Q: What chemical problem does this site pose for an antibody?

A: The target, a peptidoglycan hydrolase from Gammaproteobacteria, mixes hydrophobic side chains with arginines and acids across several strands and loops. A binder has to cover the oily patches while leaving nearby charges with partners or water. All structures and outcomes here are computed predictions, not laboratory measurements.

Q: The target sequence is: MAGVDWRWPTAGAVARAFDASAARRGIGIRGQAGQTVVAAADGEVVYSGTALIGYGELIIIKHSATMLSAYGHNRRRLVAEGARVRAGQPIGEMGLDETDQAVLHFEIRRNGEPENPLEFLPPRD

The starting antibody Fv is: VH: DVQLVESGGGLVQPGGSRKLSCAASGFTFRTPLDHWVRQAPEMGLEWVAYIRYKGDLTYYGDTVKGRFTISRDNPKNTLFLQMTSLRSEDTAMYYCAREEGDDFSFRNIEEYWGQGTSVTVSS VL: NIMLTQSPSSLAVSAGERVTMSCKSTQSLELRGFSEEGLAWYQQKPGQSPKLLIYWVSIQYSGVPDRFTGSGSGTDFTLTINSVQPEDLAVYYCHQYIIPSTFGGGTKLEIK

Structure prediction before any mutation:
């Protein structure tokens, strides 16, 4: 969709579903603490920090003029703002969310607005 | 009924210390996001500090950074603000505020507020 | 740091009038392309704690009367009260959540 070639940012089951009406602006992918988090598509890191309440250690990657992805609850960020990344490149390590569960918070945004990542990511068996 | 009750205010001399508490009751969610917000007499609101439920990520307003410490005791459902090196500018009503969320949604709001506890820093 | 400037600092209107008040930020609240996040409006009636009215710029909190609406984007935000009621006498604050979080200076609304 939109010319961006998406892949899953980490292994594991989707434990939290997108639901804009319930303020769920992305998906939660459950894994293990320290598990590798990779860039879901080629892009540039436009943010790496903790400035947004609720996201924890956060990475934002710009993939095109309209498409962004966000990677929350890292325990370690491996990339700095300004870095260019390729799909599948390690960018972080999975951390713990506010309930001490190992989960990646993952968003895809079109023109800044959250959309359901499952509509972009490849099918997963 | 949900309720937040602040305590620990009072008169303190400049350079002194004080620890505020906020006792929460009636909440059903496990992962509240908590804030301290203060209001000097006849002034506006000033955000003071934030702590996530886990307690390991905290943020402070620039005017209090290095002097105030936010913390929480989750088994007792209690939020704290440890204040040190107090100044006359810290004189204010101190509110605790909470967003009651669930495991995977958050709106970044102060949804519930206590009635406040007054701190007066005066020589 | 992101400063929020509210205007006017105060105003007085008759019940039933439409009121608008402004909140302007020194930087866009669209952090790195994330839109419409982190701006909320609070009402503080005399002698009371603040109460949430609007979050995410324009979403009414549960139980808030329909007459309260929020709008705006980027650096310019507006709270509108379509038909002011006597109980709307309060100071209204905007608030943003990009760290460090900040409040506006408030707009005091009086009813003639």
């Amino acid at each position: 969709m939109a010319g961006v070639d998406w892949r899953w940012p980490t292994a594991g089951a989707v434990a939290r579903a997108f639901d804009a009406s319930a303020a769920r602006r992305g998906i939660g992918i459950r894994g293990q603490a320290g598990q590798t988090v990779v860039a879901a598509a080629d892009g540039e890191v436009v943010y790496s920090g903790t400035a947004l309440i609720g996201y924890g250690e956060l990475i934002i990657i710009k993939h095109s003029a309209t498409m962004l992805s966000a990677y929350g609850h890292n325990r370690r960020r491996l990339v700095a703002e300004g870095a260019r990344v390729r799909a599948g490149q390690p960018i972080g390590e999975m951390g713990l969310d506010e309930t001490d569960q190992a989960v990646l918070h993952f968003e895809i945004r079109r023109n800044g607005e959250p959309e359901n990542p499952l509509e972009f990511l490849p099918p997963r068996d | 009924d949900v309720q937040l009750v602040e305590s620990g205010g009072g008169l303190v001399q400049p350079g002194g210390s004080r620890k505020l508490s906020c006792a929460a009751s009636g909440f059903t969610f496990r992962t509240p996001l908590d804030h301290w917000v203060r209001q000097a007499p006849e002034m506006g609101l000033e955000w003071v500090a934030y702590i996530r439920y886990k307690g390991d990520l905290t943020y402070y307003g620039d005017t209090v950074k290095g002097r105030f410490t936010i913390s929480r005791d989750n088994p007792k459902n209690t939020l704290f603000l440890q204040m040190t090196s107090l100044r006359s500018e810290d004189t204010a009503m101190y509110y605790c505020a909470r967003e009651e969320g669930d495991d995977f949604s958050f709106r970044n709001i102060e949804e519930y507020w206590g009635q406040g506890t007054s701190v007066t820093v005066s020589s | 740091n992101i400063m929020l400037t509210q205007s006017p600092s105060s105003l007085a209107v008759s019940a039933g009038e439409r009121v608008t008040m402004s909140c302007k930020s020194t930087q866009s609240l669209e952090l790195r392309g994330f839109s419409e996040e982190g701006l909320a409006w609070y009402q503080q009636k005399p002698g009371q704690s603040p109460k949430l009215l609007i979050y995410w710029v324009s979403i009414q909190y549960s139980g808030v009367p329909d007459r309260f609406t929020g709008s705006g984007s980027g650096t310019d935000f507006t709270l509108t009260i379509n038909s002011v009621q006597p109980e709307d006498l309060a100071v209204y604050y905007c608030h943003q959540y990009i760290i460090p979080s900040t409040f506006g200076g408030g707009t005091k609304l009086e009813i003639k």

Numbering is sequential along each chain. Binder residues carry VH or VL, and the rest belong to the target. The best design so far is the parent. What happens with VL F34I and VL E37S?

A: The pair is predicted to weaken binding. In the parent's first light-chain loop, VL F34 rests against L52, Y55, I60, A70 and R109, while VL E37 forms salt bridges with R25 and R109. The variant has no reliable pose, and the blame cannot be divided between the changes.

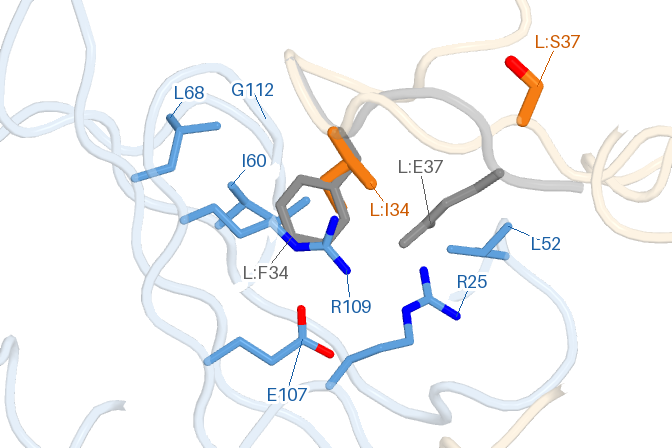
VL F34I and VL E37S near R25, I60 and R109, with old side chains gray, new ones orange and target residues blue. Only one of the repeated predictions is pictured each time, with dashes for its possible hydrogen bonds; the text follows the consensus of the predictions, so the two can differ.

Q: What about VH R52N with VH F104V?

A: Together they are predicted to be neutral. VH N52, in the second heavy-chain loop, adds a hydrogen bond to the existing contact with E98, as do the backbones of VH Y53 and VH K54. In the third loop, the smaller VH V104 keeps R16 but loses R24. Gains and losses may cancel.

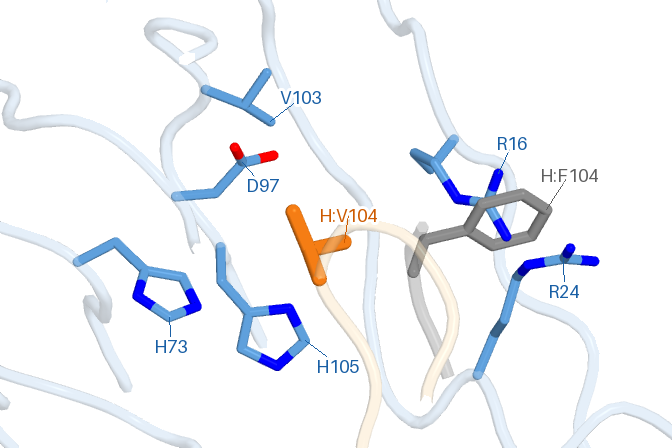
VH F104V with R16, R24 and H105.

Q: And VL E37I by itself?

A: The modelled interface improves, and this becomes the parent. The salt bridges to R25 and R109 disappear, and isoleucine makes no consistent target contact, so the contacts do not explain the gain. Possibly the loop settles better without a second acid beside VL E36.

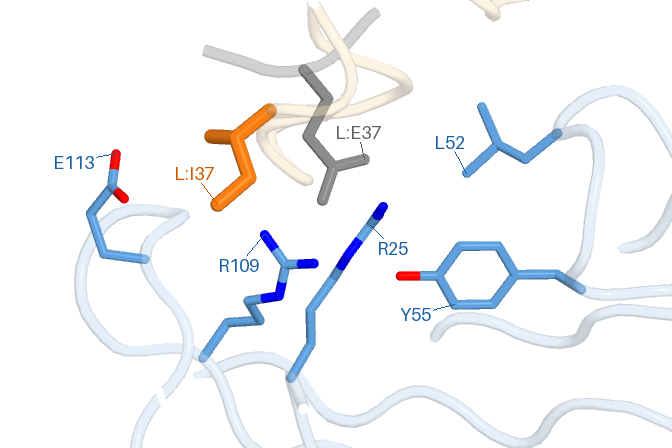
VL E37I with R25, Y55 and R109.

Q: How does VL F34V fare?

A: It is predicted to be strongly deleterious. The parent's ring sits among Y55, I60, L68, A70, E107 and R109, whereas valine yields no dependable pose. This step isolates the position and suggests that a short, branched side chain cannot fill the pocket.

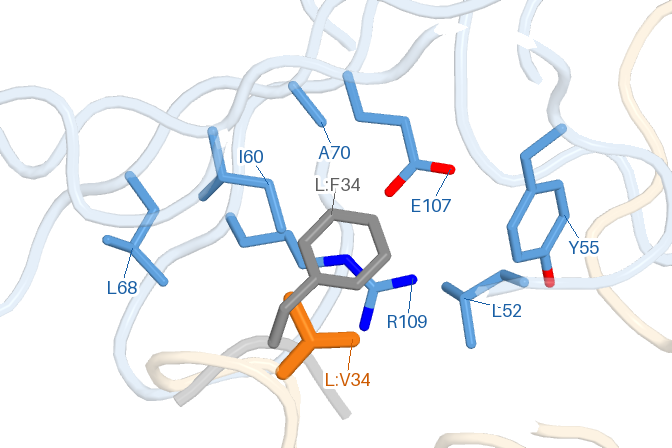
VL F34V with Y55, I60, L68 and R109.

Q: What does VH N108Y do?

A: The modelled interaction gets weaker. The asparagine, in the third heavy-chain loop, only grazes R25, I53 and G54. Tyrosine lies against I53, but VL I98 loses its contact with L52, so the added bulk may disturb neighboring packing.

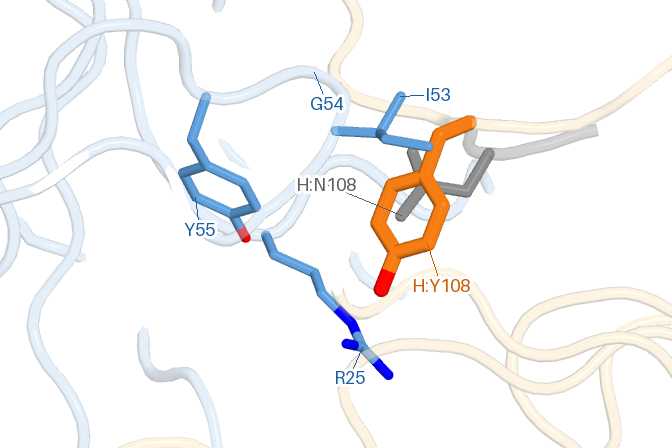
VH N108Y with R25, I53 and G54.

Q: Suppose VL F34D comes with VL S35E?

A: The modelled interface deteriorates sharply, with no trustworthy pose. In the parent, VL F34 fills its pocket and VL S35 hydrogen-bonds with R109, G112 and E113. Putting acids into a largely hydrophobic pocket and beside E113 is plausibly costly, though neither change is tested alone.

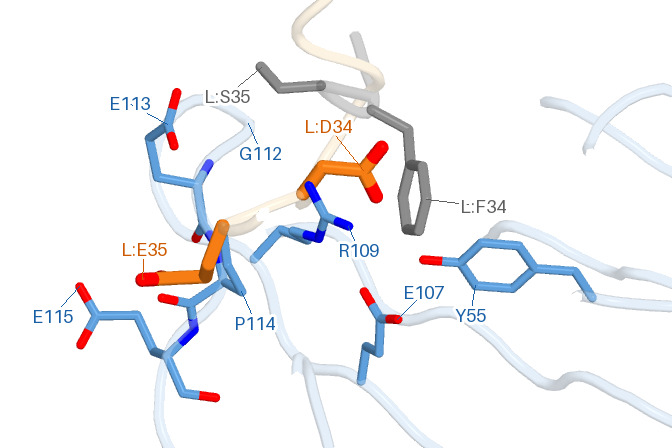
VL F34D and VL S35E, laid onto the parent's pose, with Y55, E107, R109 and E113.

Q: What follows from VH Y59R?

A: The score is essentially unchanged. The tyrosine, in the second heavy-chain loop, hydrogen-bonds to the T50 backbone and touches T50 and I53. Arginine still bonds to T50 but gives up I53. Elsewhere, VH D102 and VH D103 gain salt bridges to R24 and R16 while VL I98 loses L52, so the parent stays.

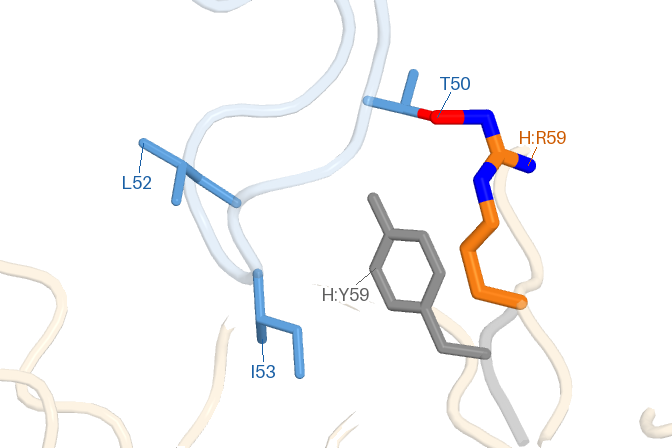
VH Y59R with T50, L52 and I53.

Q: And VH Y53Q, in the same loop?

A: It is predicted to be neutral. Tyrosine only brushes E98 and D100, and glutamine only brushes E98, so little seems to depend on this side chain.

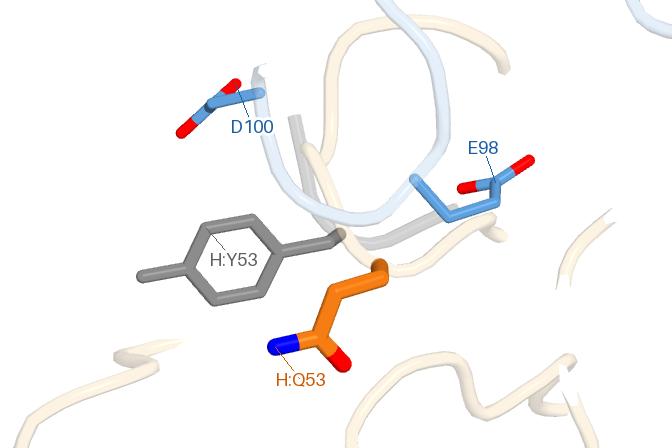
VH Y53Q with E98 and D100.

Q: What about VH D102F with VL F34L?

A: The pair is level with the parent by the score. VH 102 trades a faint contact with T99 for faint ones with I53 and G54. VL L34 retains I60, A70 and R109 but loses Y55, L68 and E107. VL Y97 gains a backbone hydrogen bond to I53, while contacts with E98, G56 and L52 drop away elsewhere. Leucine may reach far enough into the pocket to substitute, although its partner change could mask a cost.

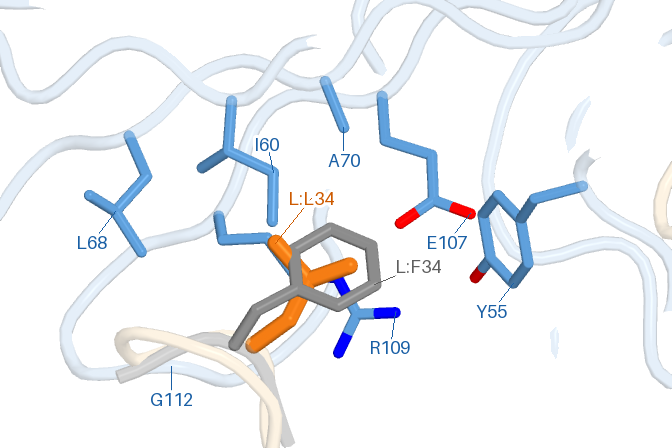
VL F34L with Y55, I60, A70 and R109.

Q: How do VH T31V and VH S105D fare?

A: The modelled interaction holds steady. In the first heavy-chain loop, valine touches T99 just as the similarly shaped threonine does. VH 105 goes from grazing R16 to lying against R24, without a salt bridge, and VL Y97 loses I53.

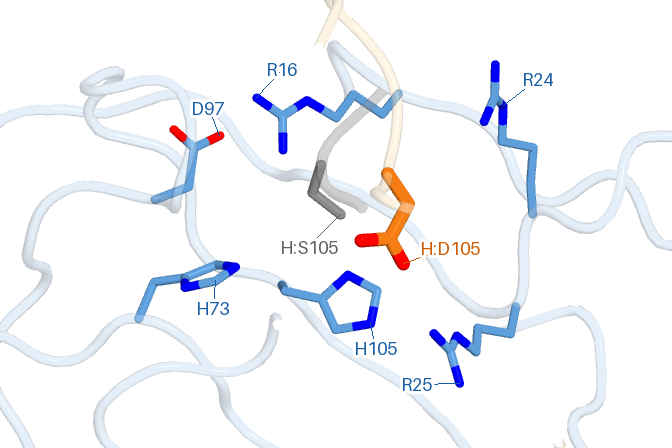
VH S105D with R16, R24 and R25.

Q: And VH F104L?

A: This change is predicted to be neutral. The parent's ring skims R16, A23 and R24, and leucine settles against R24. In this parent, the position does not appear to need an aromatic group.

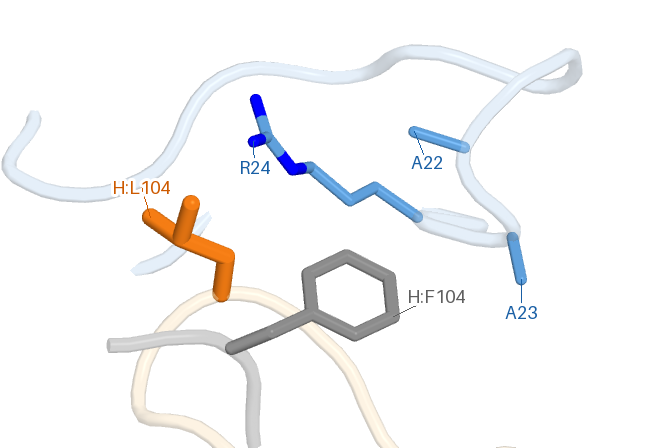
VH F104L with A22, A23 and R24.

Q: What happens with VL L31H and VL F34Y?

A: They are predicted to weaken binding greatly. The parent's VL L31 covers Y47 and L52, near the ring of VL F34, and the variant has no reliable pose. Both changes add polarity at hydrophobic contacts, and the pocket may lack room for a hydroxyl, but either could be responsible.

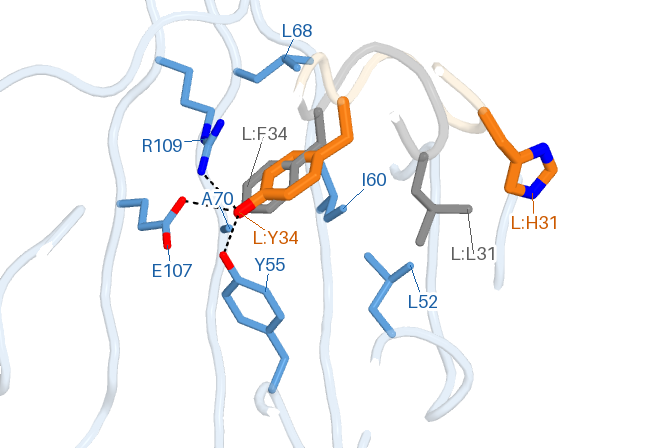
VL F34Y and VL L31H with L52, Y55, I60 and R109.

Q: What about VL L31I with VL R32P?

A: The pair is superior by the score and becomes the parent. VL I31 keeps L52 but releases Y47. VL R32 loses its contacts with V46 and Y47 and its salt bridge to E81, while proline only grazes I60 and L68. Farther away, VH D102 gains a salt bridge to R16, though it also nears the like-charged E98, and the VH D103 backbone bonds to H73. Contacts with E98, R109 and A23 are lost elsewhere. Proline may stiffen the loop helpfully, but neither change can be credited alone.

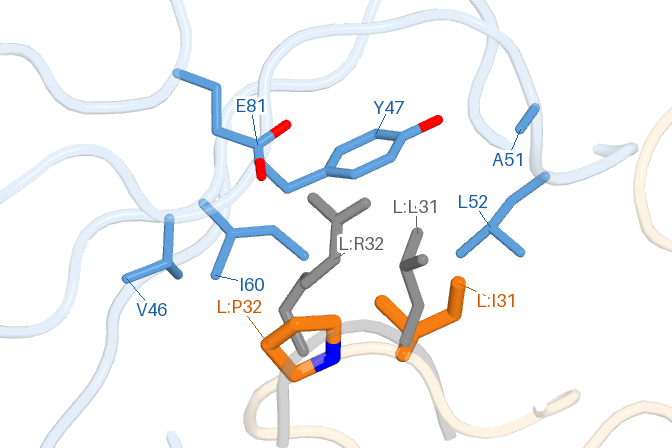
VL L31I and VL R32P with Y47, L52, I60 and E81.

Q: And VH F106L with VL I98L?

A: This combination is predicted to be deleterious. VH L106 keeps the backbone hydrogen bond to R25 but loses the ring's contacts with G54 and Y55. VL 98, in the third light-chain loop, hardly reaches A51 and L52 either way. VH K54 also loses L96, and VH D103 loses H73. The missing ring is the likelier cause, though that is an inference.

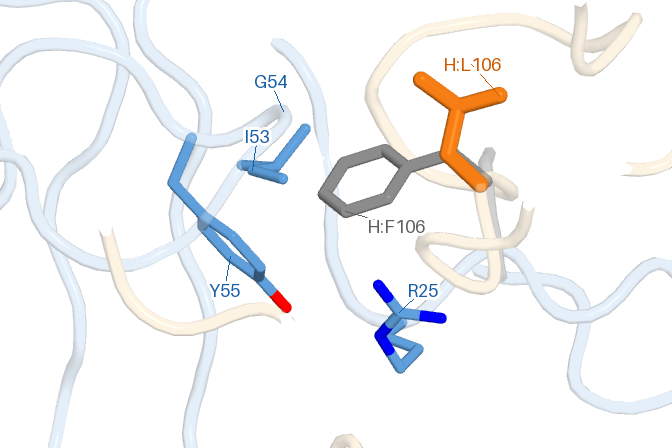
VH F106L with R25, G54 and Y55.

Q: Which design comes out best overall?

A: The one carrying VL L31I, VL R32P and VL E37I. It is far superior to the start by the score, and its predicted interface is moderately confident.

Its sequence is: VH: DVQLVESGGGLVQPGGSRKLSCAASGFTFRTPLDHWVRQAPEMGLEWVAYIRYKGDLTYYGDTVKGRFTISRDNPKNTLFLQMTSLRSEDTAMYYCAREEGDDFSFRNIEEYWGQGTSVTVSS VL: NIMLTQSPSSLAVSAGERVTMSCKSTQSLEIPGFSEIGLAWYQQKPGQSPKLLIYWVSIQYSGVPDRFTGSGSGTDFTLTINSVQPEDLAVYYCHQYIIPSTFGGGTKLEIK

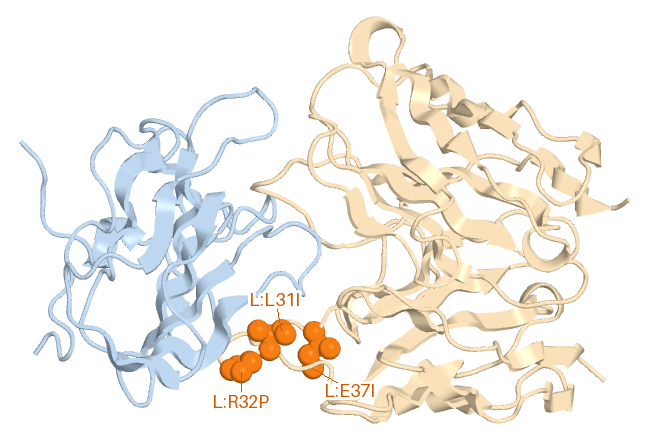
The final complex, with the target pale blue, the binder pale orange and side chains that differ from the start as orange spheres.

Q: What does this target want from a binder?

A: The predictions favor phenylalanine at VL 34, against Y55, I60 and R109, with leucine a possible substitute. They also favor hydrophobic cover for the loop from A51 to Y55, supplied by VL I31, VL Y97, VL I99, VH Y50 and VH F106. Small polar side chains provide hydrogen bonds, from VL S35 to G112 and E113 and from VH N108 to I53.

In the final model, VL E36 pairs with R25 and R109, VH D102 with R16, and VH K54 with D100. Yet salt bridges are not all worth keeping: the predictions prefer isoleucine to glutamate at VL 37, and VL P32 with VL I31 to the original arginine and leucine. VH 53, VH 59 and VH 104 look tolerant in earlier parents, though VH F104 ends up more enclosed, near H73 and H105. The predictions argue against valine at VL 34 and tyrosine at VH 108 and, less certainly, against isoleucine or polar groups at VL 34 and removing the ring at VH 106.